The target is the putative enoyl-CoA hydratase echA6 from Actinomycetes.

Target sequence: MARIALNRPSRLNAVIPQLVRELLEAIEQADRSGARVIVLSGRGRSFSSGYDLKHEVVGSPPDNERTERLSRIQALTTRLRNSPSCVIAQVHGYALGAGAELALAADFVVAAEDAVFGFPEVEAGLSVTGGVSAILPRLIGPARARRMMILGERVDGQQAYEMGLVSHVATAADLPAVVNALAETVRSRPVRAVEGAKRLLEEGTWTDLATALDAEVRFALRAQDSGEALAAQQRFDARSSGSQAEGA

Starting nanobody, numbered sequentially along the chain: QVQLVESGGGLVQPGGSLRLSCAASGFTLRLYTLGWFRQDPGKEREFVAALDVPGDETAYADSVKGRFTISRDNAKNTLYLQMNNPKPEDTAVYYCARFRAFGGPLDIEDVAYWGQGTQVTVSS

A model of the two together, with the target as the first chain:
């Protein structure tokens, strides 16, 4: 399990180009280390408040530099969703703008009940990134997505859970324990099967049914060839035999 | 249509108390960082208190710390400033404020919406 924490707490972990580069490097390092789970969190009182408008407006850089900065932000979503690790976003405090985009790139979002999600980009005269224009309506439906994205409506963690924006909700006090329990559940599953399931869900989201059905055949054959089903059956048989052997 | 409407201002005696209210409409108050500022004629508005979200963390200007309390009532969508032991230098127009994006710097430049203000006068 790799833990990656946003570390600009005095600025509520506002997203700046340096933070994006460091996140991309940390994700790559976690992938190289063979981590099964990546937990994203924020130091201090928030996950991330989103863009630092003062940083983006001061000293308008050349077009190619602005495109590169935006491309790196987009790469966060790609890296997280294509990572062989299962990604859990542990969200307390604000998850706004680019912060919400980052959280929603995870496989699971575990939010404090009182966390706050929103997309203030339109209100600020900006535009969303991180793939949320496609991701958000798939999570909460197009009507709710328009309320959040166009009207700037915010929701708390409990509301986010109820509408399907996040997968889990906990009290702020229980949040780390719920994340750790989820991470342990993922780690108890066969590694190839988990990786395959994540890939099927991601690819299936962006393709047609016929292509998804074909992908499922390929991944089922890979799972059979991995030996994980056989190993899992052998563990079950050994546990059952051990229980019976106590009587012998 | 975000609106912030202050009320509860008026004349108060030194050492007394007064409670200002700020009724919010067009947004859910508990999802935003909110604050109170005040202004003497011809001067810049100055920070008084803020209530951050989440966690209900409070911040106060040194001049009011220990005397003023910021709070909210989520059911009424209303922010409050309880002014205990006011002094003549607390005389000002008090403004309710909603910050643009989030908590953090309590800079006047980050205020997105202002109320119209309510006058507080502390008798000498």
């Amino acid at each position: 399990m790799a833990r990656i924490a946003l570390n600009r707490p005095s600025r509520l972990n506002a997203v700046i180009p340096q933070l994006v580069r460091e996140l991309l490097e940390a994700i790559e390092q976690a992938d190289r280390s063979g981590a099964r789970v990546i937990v994203l969190s924020g130091r201090g009182r928030s996950f991330s408040s989103g863009y630092d408008l003062k940083h983006e407006v001061v000293g308008s850089p050349p077009d190619n530099e602005r495109t590169e900065r935006l491309s790196r932000i987009q790469a966060l979503t790609t890296r997280l969703r294509n990572s062989p690790s299962c990604v859990i976003a542990q969200v307390h405090g604000y998850a706004l703008g680019a912060g919400a985009e980052l959280a929603l790139a995870a496989d699971f979002v575990v939010a404090a009940e009182d966390a706050v999600f929103g997309f203030p980009e339109v209100e600020a005269g900006l535009s969303v990134t991180g793939g949320v224009s496609a991701i958000l309506p798939r999570l909460i439906g197009p009507a709710r997505a328009r309320r959040m994205m166009i009207l700037g409506e915010r929701v708390d963690g409990q509301q986010a859970y109820e509408m399907g924006l996040v997968s889990h909700v906990a009290t702020a006090a229980d949040l780390p324990a719920v994340v750790n329990a989820l991470a342990e559940t993922v780690r108890s599953r066969p590694v190839r099967a988990v990786e395959g399931a994540k890939r099927l869900l991601e690819e299936g989201t962006w393709t047609d049914l016929a292509t998804a059905l074909d992908a499922e055949v390929r991944f089922a054959l890979r799972a059979q060839d991995s030996g994980e089903a056989l190993a899992a059956q052998q563990r079950f048989d050994a546990r059952s035999s051990g229980s019976q052997a106590e009587g012998a | 249509q975000v609106q912030l409407v202050e009320s509860g201002g008026g004349l108060v005696q030194p050492g007394g108390s007064l409670r200002l209210s700020c009724a919010a409409s067009g947004f859910t108050l508990r999802l935003y960082t909110l604050g109170w500022f005040r202004q003497d004629p011809g001067k810049e508005r100055e920070f008084v208190a803020a209530l951050d979200v989440p966690g209900d963390e409070t911040a106060y200007a040194d001049s009011v710390k220990g005397r003023f309390t910021i709070s909210r009532d989520n059911a009424k969508n209303t922010l409050y400033l309880q002014m205990n032991n006011p002094k003549p230098e607390d005389t000002a127009v008090y403004y309710c404020a909603r910050f643009r994006a989030f908590g953090g710097p309590l800079d006047i430049e980050d205020v997105a919406y202002w109320g119209q203000g309510t006058q507080v006068t502390v008798s000498s």

The structures and outcomes described here are a model's predictions, plausible but never checked by measurement.

The first step changes the nanobody's glutamate 57 to lysine, in the CDR2 loop. This variant's engagement with the target likely remains steady. Glu57 forms a salt bridge with the target's Arg45, while lysine only rests against that arginine. Reversing the charge costs so little that the bridge seems to contribute little in this pose. The starting design remains the incumbent, the best so far and the basis for the next edit.

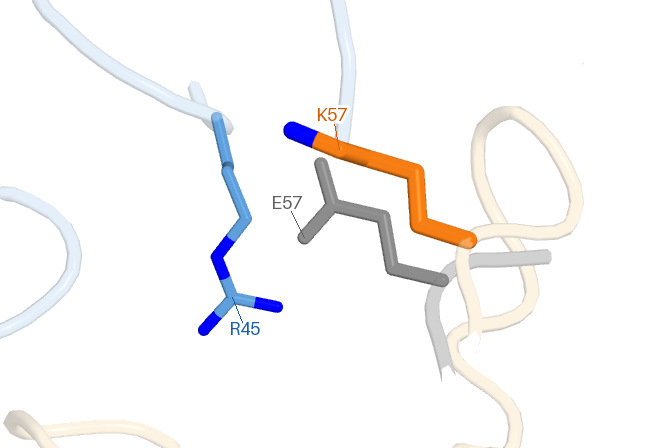
Glutamate 57 to lysine beside target Arg45, with the old side chain in gray, the new one in orange and the target in blue. In every panel, a dashed line is a polar contact in that particular model; the description keeps to bonds found in a majority of the models.

The next step pairs leucine 31 to threonine in CDR1 with proline 54 to glutamate in CDR2. The predicted consequence is much worse binding. Leu31 lies against the target's Arg154, Val155 and Asp156, and Pro54 against its Gly93 and Asp114. The variant cannot be placed reliably, so its contacts are unknown. Threonine offers less hydrophobic surface, and glutamate could repel Asp114, but neither edit can be blamed alone.

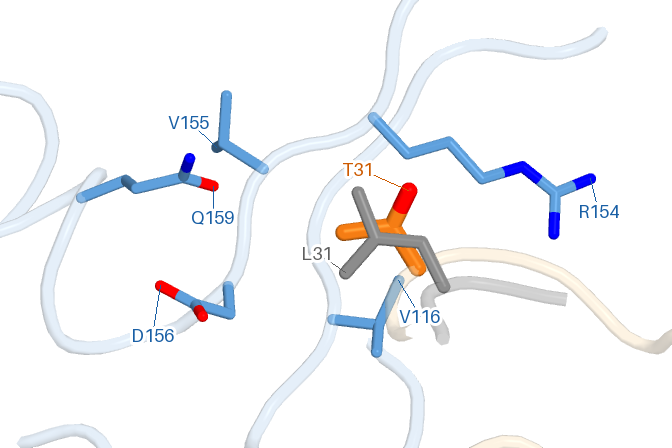
Leucine 31 to threonine, with target Val116, Arg154, Val155 and Asp156.

In CDR3, the aspartate 110 to asparagine variant shows poorer predicted binding. Asp110 only grazes the target's Lys54, and no dependable pose emerges with asparagine. The edit keeps the shape while removing the charge, so a longer-range attraction to the lysine may be lost, though such a faint contact explains little.

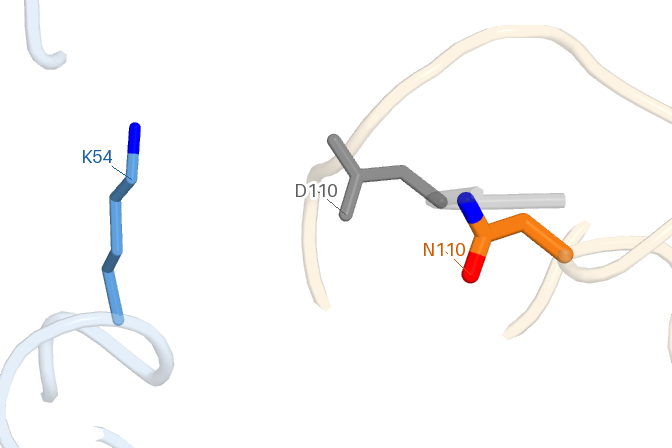
Aspartate 110 to asparagine near target Lys54.

The binder bearing phenylalanine 102 to tyrosine, also in CDR3, is expected to stick about as well as the incumbent. The ring moves from the target's Leu12 and Tyr94 to its Leu53 and Pro120, and binder Asp52 loses its hydrogen bond to Tyr94. Trading one hydrophobic patch for another appears to bring no net gain, and phenylalanine stays.

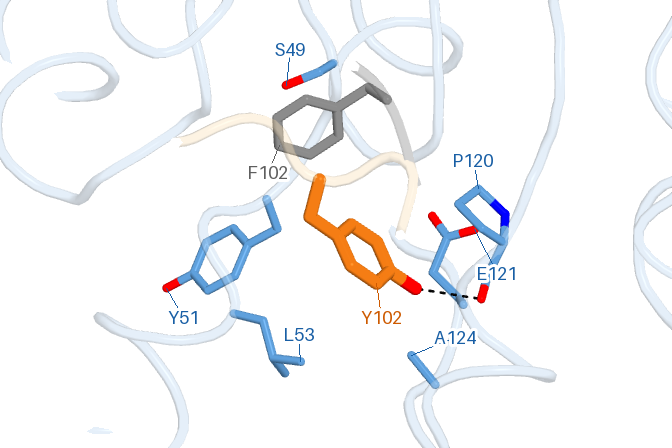
Phenylalanine 102 to tyrosine near target Tyr51, Leu53 and Pro120, with the old binder laid onto the new pose.

Changing tyrosine 32 to leucine in CDR1 probably impairs binding. The tyrosine leans on the target's Arg154, whereas the leucine variant has no clear placement. Flat rings pair well with arginine's flat guanidinium group, and a branched aliphatic side chain may be a poor substitute.

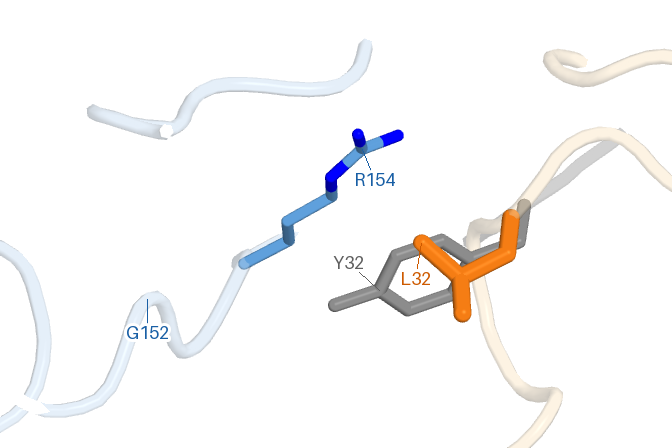
Tyrosine 32 to leucine beside target Gly152 and Arg154.

With glycine 55 to leucine in CDR2, the variant is computed to bind far more strongly than the incumbent. Glycine, having no side chain, merely brushes the target's Asp114. Leucine reaches the target's Leu12, Arg45 and Tyr94, plausibly burying hydrophobic surface that glycine leaves uncovered.

The surrounding interface adjusts too. Binder Pro54 trades target Gly93 for Val116, and the target's Lys54 gains a backbone hydrogen bond with binder Pro105 and a salt bridge with binder Asp110. Binder Asp52 gives up its salt bridge to Arg45, apparently an affordable loss. The Leu55 design becomes the incumbent.

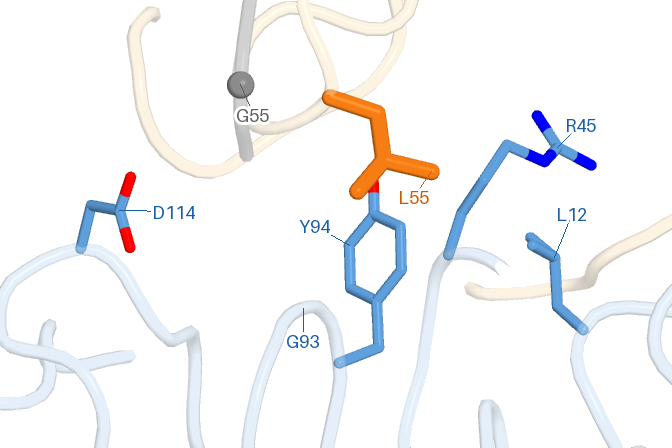
Glycine 55 to leucine among target Leu12, Arg45, Tyr94 and Asp114.

The following step combines leucine 31 to tyrosine in CDR1 with aspartate 110 to lysine in CDR3. Engagement with the target likely fades sharply. In the incumbent, Leu31 nestles among target Val116, Arg154, Val155 and Asp156, while Asp110 pairs with target Lys54. The variant yields no trustworthy pose. Tyrosine may be too bulky for the leucine's niche, and lysine would turn an attraction into a repulsion, so either or both could be responsible.

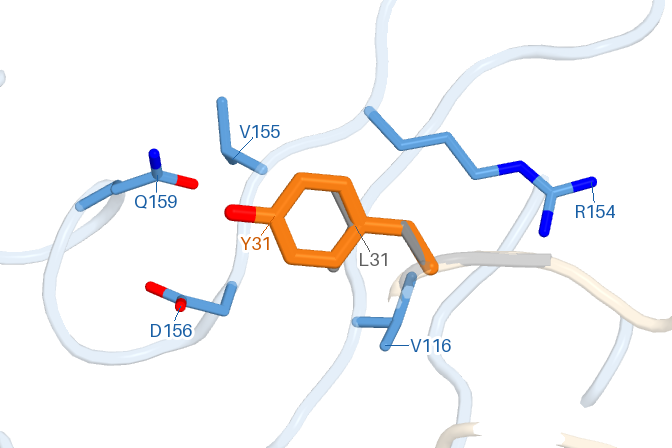
Leucine 31 to tyrosine near target Val116 and Arg154 to Asp156, with the variant laid onto the earlier design's pose.

Next it is tyrosine 32 to histidine, in CDR1, and predicted binding improves. In the incumbent, Tyr32 touches the target's Arg154 and hydrogen bonds to the backbone of its Gly152. Histidine keeps only the arginine contact, so the contacts do not explain the gain. Together with the leucine result, this suggests that the site prefers a flat, polar ring and that a smaller one suffices. His32 is carried forward alongside Leu55.

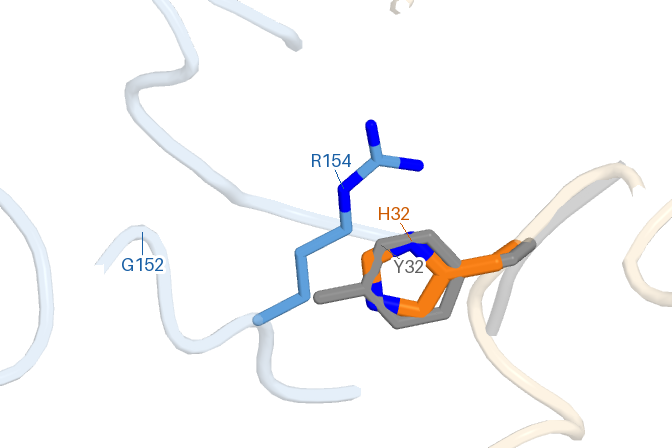
Tyrosine 32 to histidine beside target Gly152 and Arg154.

The variant with threonine 33 to valine in CDR1 and leucine 106 to alanine in CDR3 shows better predicted binding. Valine gives up threonine's hydrogen bond to target Tyr94 and scarcely reaches that residue, while position 106 has no lasting target contact before or after.

The new contacts appear elsewhere in CDR3. Binder Phe102 meets target Pro120, and the backbones of binder Gly103 and Gly104 hydrogen bond to target Ser49. Meanwhile, the bonds from binder Pro105 and Asp110 to target Lys54 disappear. The edits may let the loop settle differently, but their contributions cannot be separated. Both join the incumbent.

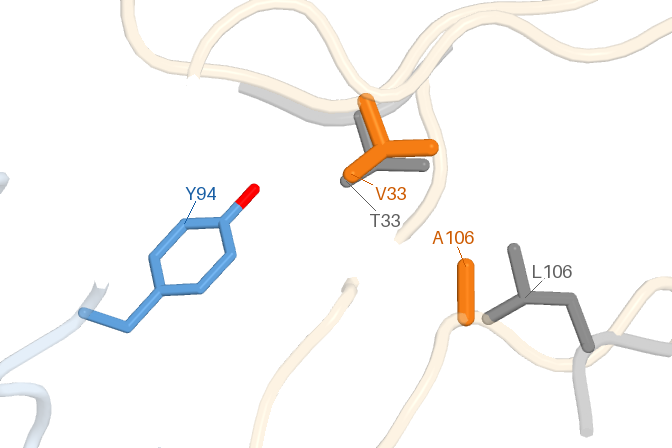
Threonine 33 to valine and leucine 106 to alanine, with target Tyr94.

The binder bearing glycine 104 to threonine in CDR3 is predicted to stick less well than the incumbent. Its backbone hydrogen bond to target Ser49 gives way to a glancing contact with target Lys54. Neighboring Gly103 loses its bonds to target Arg11 and Ser49, and binder Pro105 leaves Arg11. Binder Phe102 gains contact with Ser49 and Asp110 regains its bridge to Lys54, evidently without compensating. A branched residue may resist the backbone shape that glycine adopts easily.

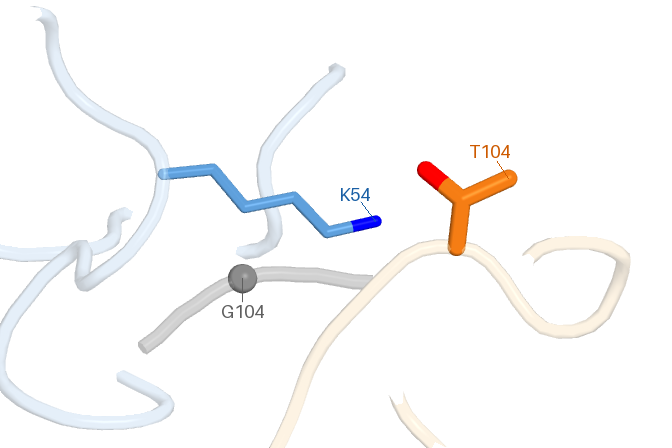
Glycine 104 to threonine near target Lys54, with the old binder laid onto the new pose.

Changing aspartate 52 to tyrosine in CDR2 probably impairs binding severely. Asp52 sits against the target's Tyr94 and hydrogen bonds to it, while the variant's position is left unresolved. A short carboxylate is a good partner for a tyrosine hydroxyl, and a large ring could crowd a patch that binder Leu55 already occupies.

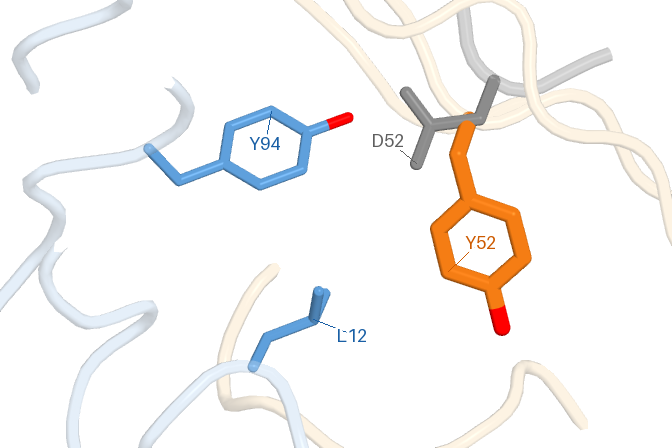
Aspartate 52 to tyrosine beside target Leu12 and Tyr94.

Histidine 32 to lysine in CDR1 is assessed together with glycine 103 to arginine in CDR3, and the variant is modelled to bind far less strongly than the incumbent. Lys32 puts a positive charge close to the target's positive Arg154, where histidine had rested. Arg103 loses glycine's backbone hydrogen bonds to target Arg11 and Ser49, and only skims Arg11 and Leu53. Binder Leu31 also leaves target Val116, and binder Phe102 leaves target Leu53 and Pro120. Repulsion and a displaced loop could both contribute.

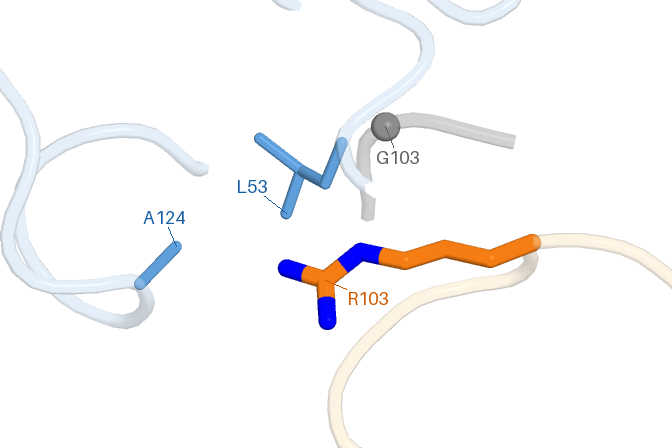
Glycine 103 to arginine near target Leu53 and Ala124, with the old binder laid onto the new pose.

With proline 54 to tyrosine in CDR2, engagement likely falls off steeply. The incumbent's proline fits against target Tyr94 and Val116, and no convincing arrangement is found for its replacement. Proline is compact and restrains the backbone, so tyrosine may both crowd the surface and loosen the turn that presents Leu55.

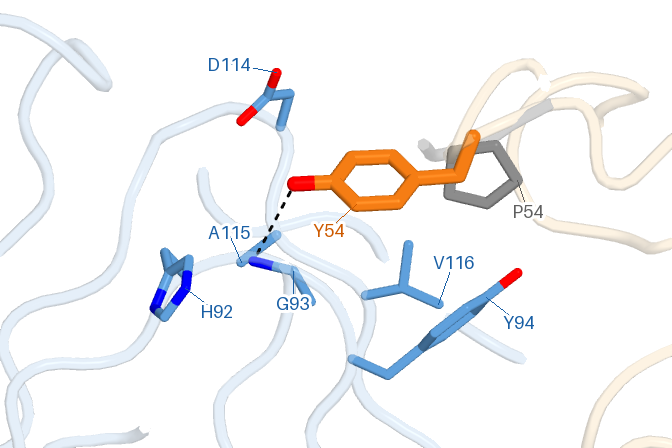
Proline 54 to tyrosine, with target Gly93, Tyr94, Asp114 and Val116.

Then it is glycine 103 to phenylalanine, in CDR3, and computed binding worsens. The ring finds the target's Asp52, but glycine's backbone hydrogen bonds to target Arg11 and Ser49 are gone. The binder's Phe102, Gly104 and Pro105 also lose their respective holds on target Pro120, Ser49 and Arg11. As a lone edit, this supports the idea that the loop needs glycine here to lie close to the target.

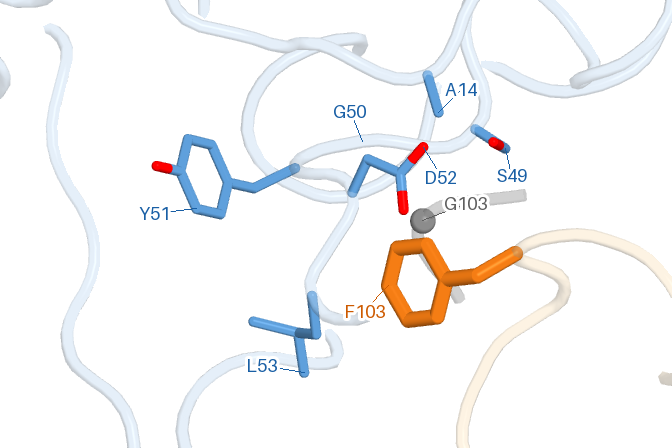
Glycine 103 to phenylalanine along target Ser49 to Leu53.

The variant combining arginine 98 to glutamate and phenylalanine 102 to leucine, both in CDR3, shows poorer predicted binding. Arg98 forms a salt bridge with target Glu123, whereas the like-charged glutamate finds no stable partner. Leu102 settles on target Leu12, Ser49 and Tyr94 instead of Leu53 and Pro120. The binder's Gly103 and Gly104 release Ser49 and its Pro105 leaves target Arg11, although its Asp110 bridges to target Lys54 again. The cost could come from the broken charge pair, the shifted loop or both.

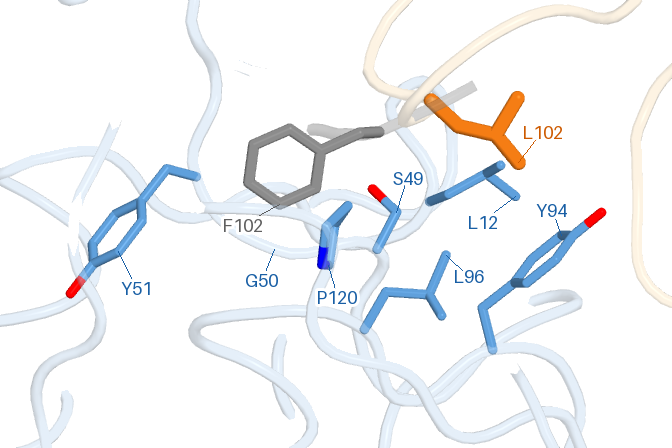
Phenylalanine 102 to leucine among target Leu12, Ser49, Tyr94 and Pro120.

The binder bearing leucine 31 to serine in CDR1 and tyrosine 113 to histidine in CDR3 is expected to stick much worse than the incumbent. Serine keeps the contact and backbone hydrogen bond with target Arg154 but no longer reaches Val116, Val155 or Asp156. Tyr113 lies against target Glu123 and hydrogen bonds to it, while the shorter histidine hardly meets it. Binder Gly103 also loses its bond to target Arg11, and binder Asp107 its bridge to target Lys54. Both edits remove contacts, so each may share the blame.

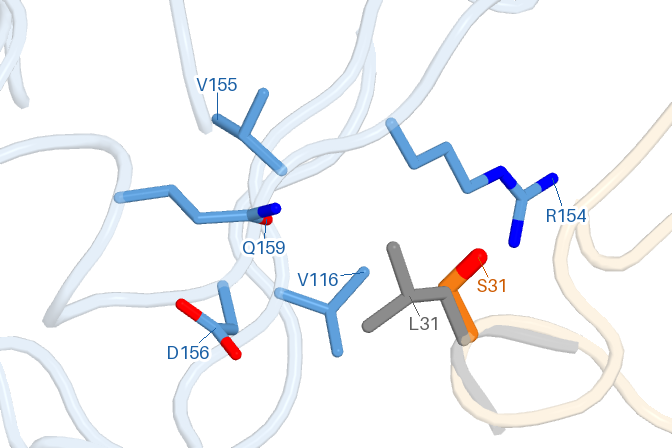
Leucine 31 to serine, with target Val116, Arg154, Val155 and Asp156.

Changing leucine 31 to valine in CDR1 and aspartate 107 to glutamate in CDR3 probably weakens binding a great deal. Valine keeps most of leucine's contacts but misses target Val155. Glutamate, despite retaining the charge, loses the salt bridge to target Lys54 and barely reaches it. The hydrogen bonds from the binder's Gly103 and Gly104 to the target vanish too. The edits are not isolated, but together they suggest that length matters even when the chemistry is conserved.

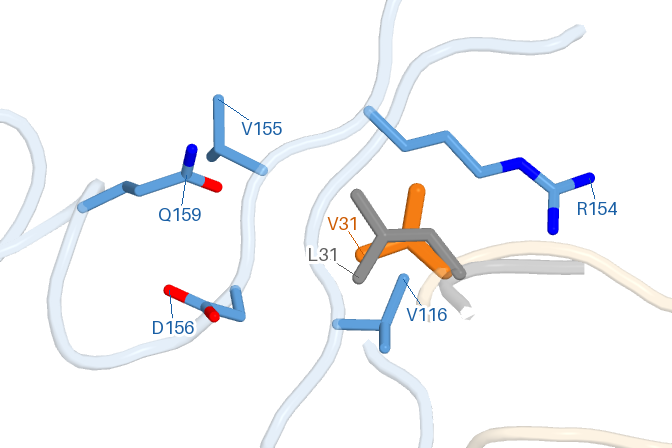
Leucine 31 to valine, with target Val116, Arg154, Val155 and Asp156.

The best design overall carries tyrosine 32 to histidine, threonine 33 to valine, glycine 55 to leucine and leucine 106 to alanine. It is predicted to bind far better than the starting nanobody, with a confidently modelled interface.

Final sequence: QVQLVESGGGLVQPGGSLRLSCAASGFTLRLHVLGWFRQDPGKEREFVAALDVPLDETAYADSVKGRFTISRDNAKNTLYLQMNNPKPEDTAVYYCARFRAFGGPADIEDVAYWGQGTQVTVSS

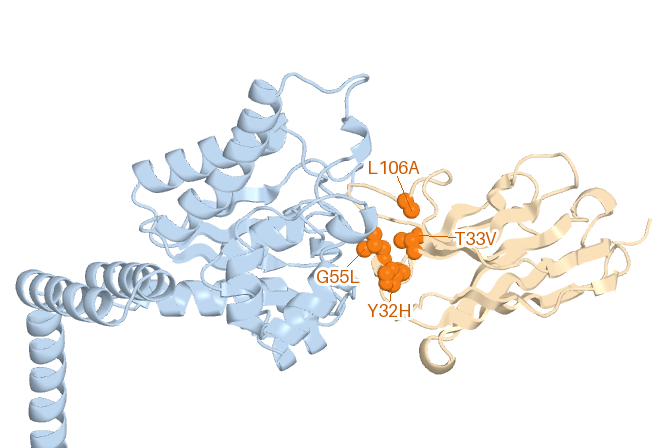
The whole final complex, with the target in pale blue, the binder in pale orange and the side chains that differ from the start as orange spheres.

Against this target, the predictions most clearly favor a hydrophobic side chain at binder position 55, where leucine covers the target's Leu12, Arg45 and Tyr94. Beside it, they favor compact residues: Asp52 to hydrogen bond with target Tyr94, and Pro54 to fit against Tyr94 and Val116. In CDR1, they prefer a small polar ring, His32, against target Arg154. Binder Leu31 looks worth keeping for its fit against target Val116 and Arg154 to Asp156, although every replacement comes with a second edit.

In CDR3, the predictions favor glycines at 103 and 104, which bring the backbone up to target Arg11 and Ser49, flanked by an aromatic ring at 102 and proline at 105. The loop's bonds to Ser49 appear when Val33 and Ala106 arrive together. The favored design also matches the target's charges, setting binder Arg30 against target Asp156, binder Arg98 and the hydrogen-bonding Tyr113 against target Glu123, and binder Asp107 against target Lys54. Binder Glu57 seems more negotiable, at least in the starting design.

The predictions argue against bulky rings at binder positions 52 and 54, leucine at 32, and added side chains at 103 or 104. Removing the negative charge at 110 is also disfavored, as, more tentatively, is placing a like charge opposite the target's Arg154, Lys54 or Glu123.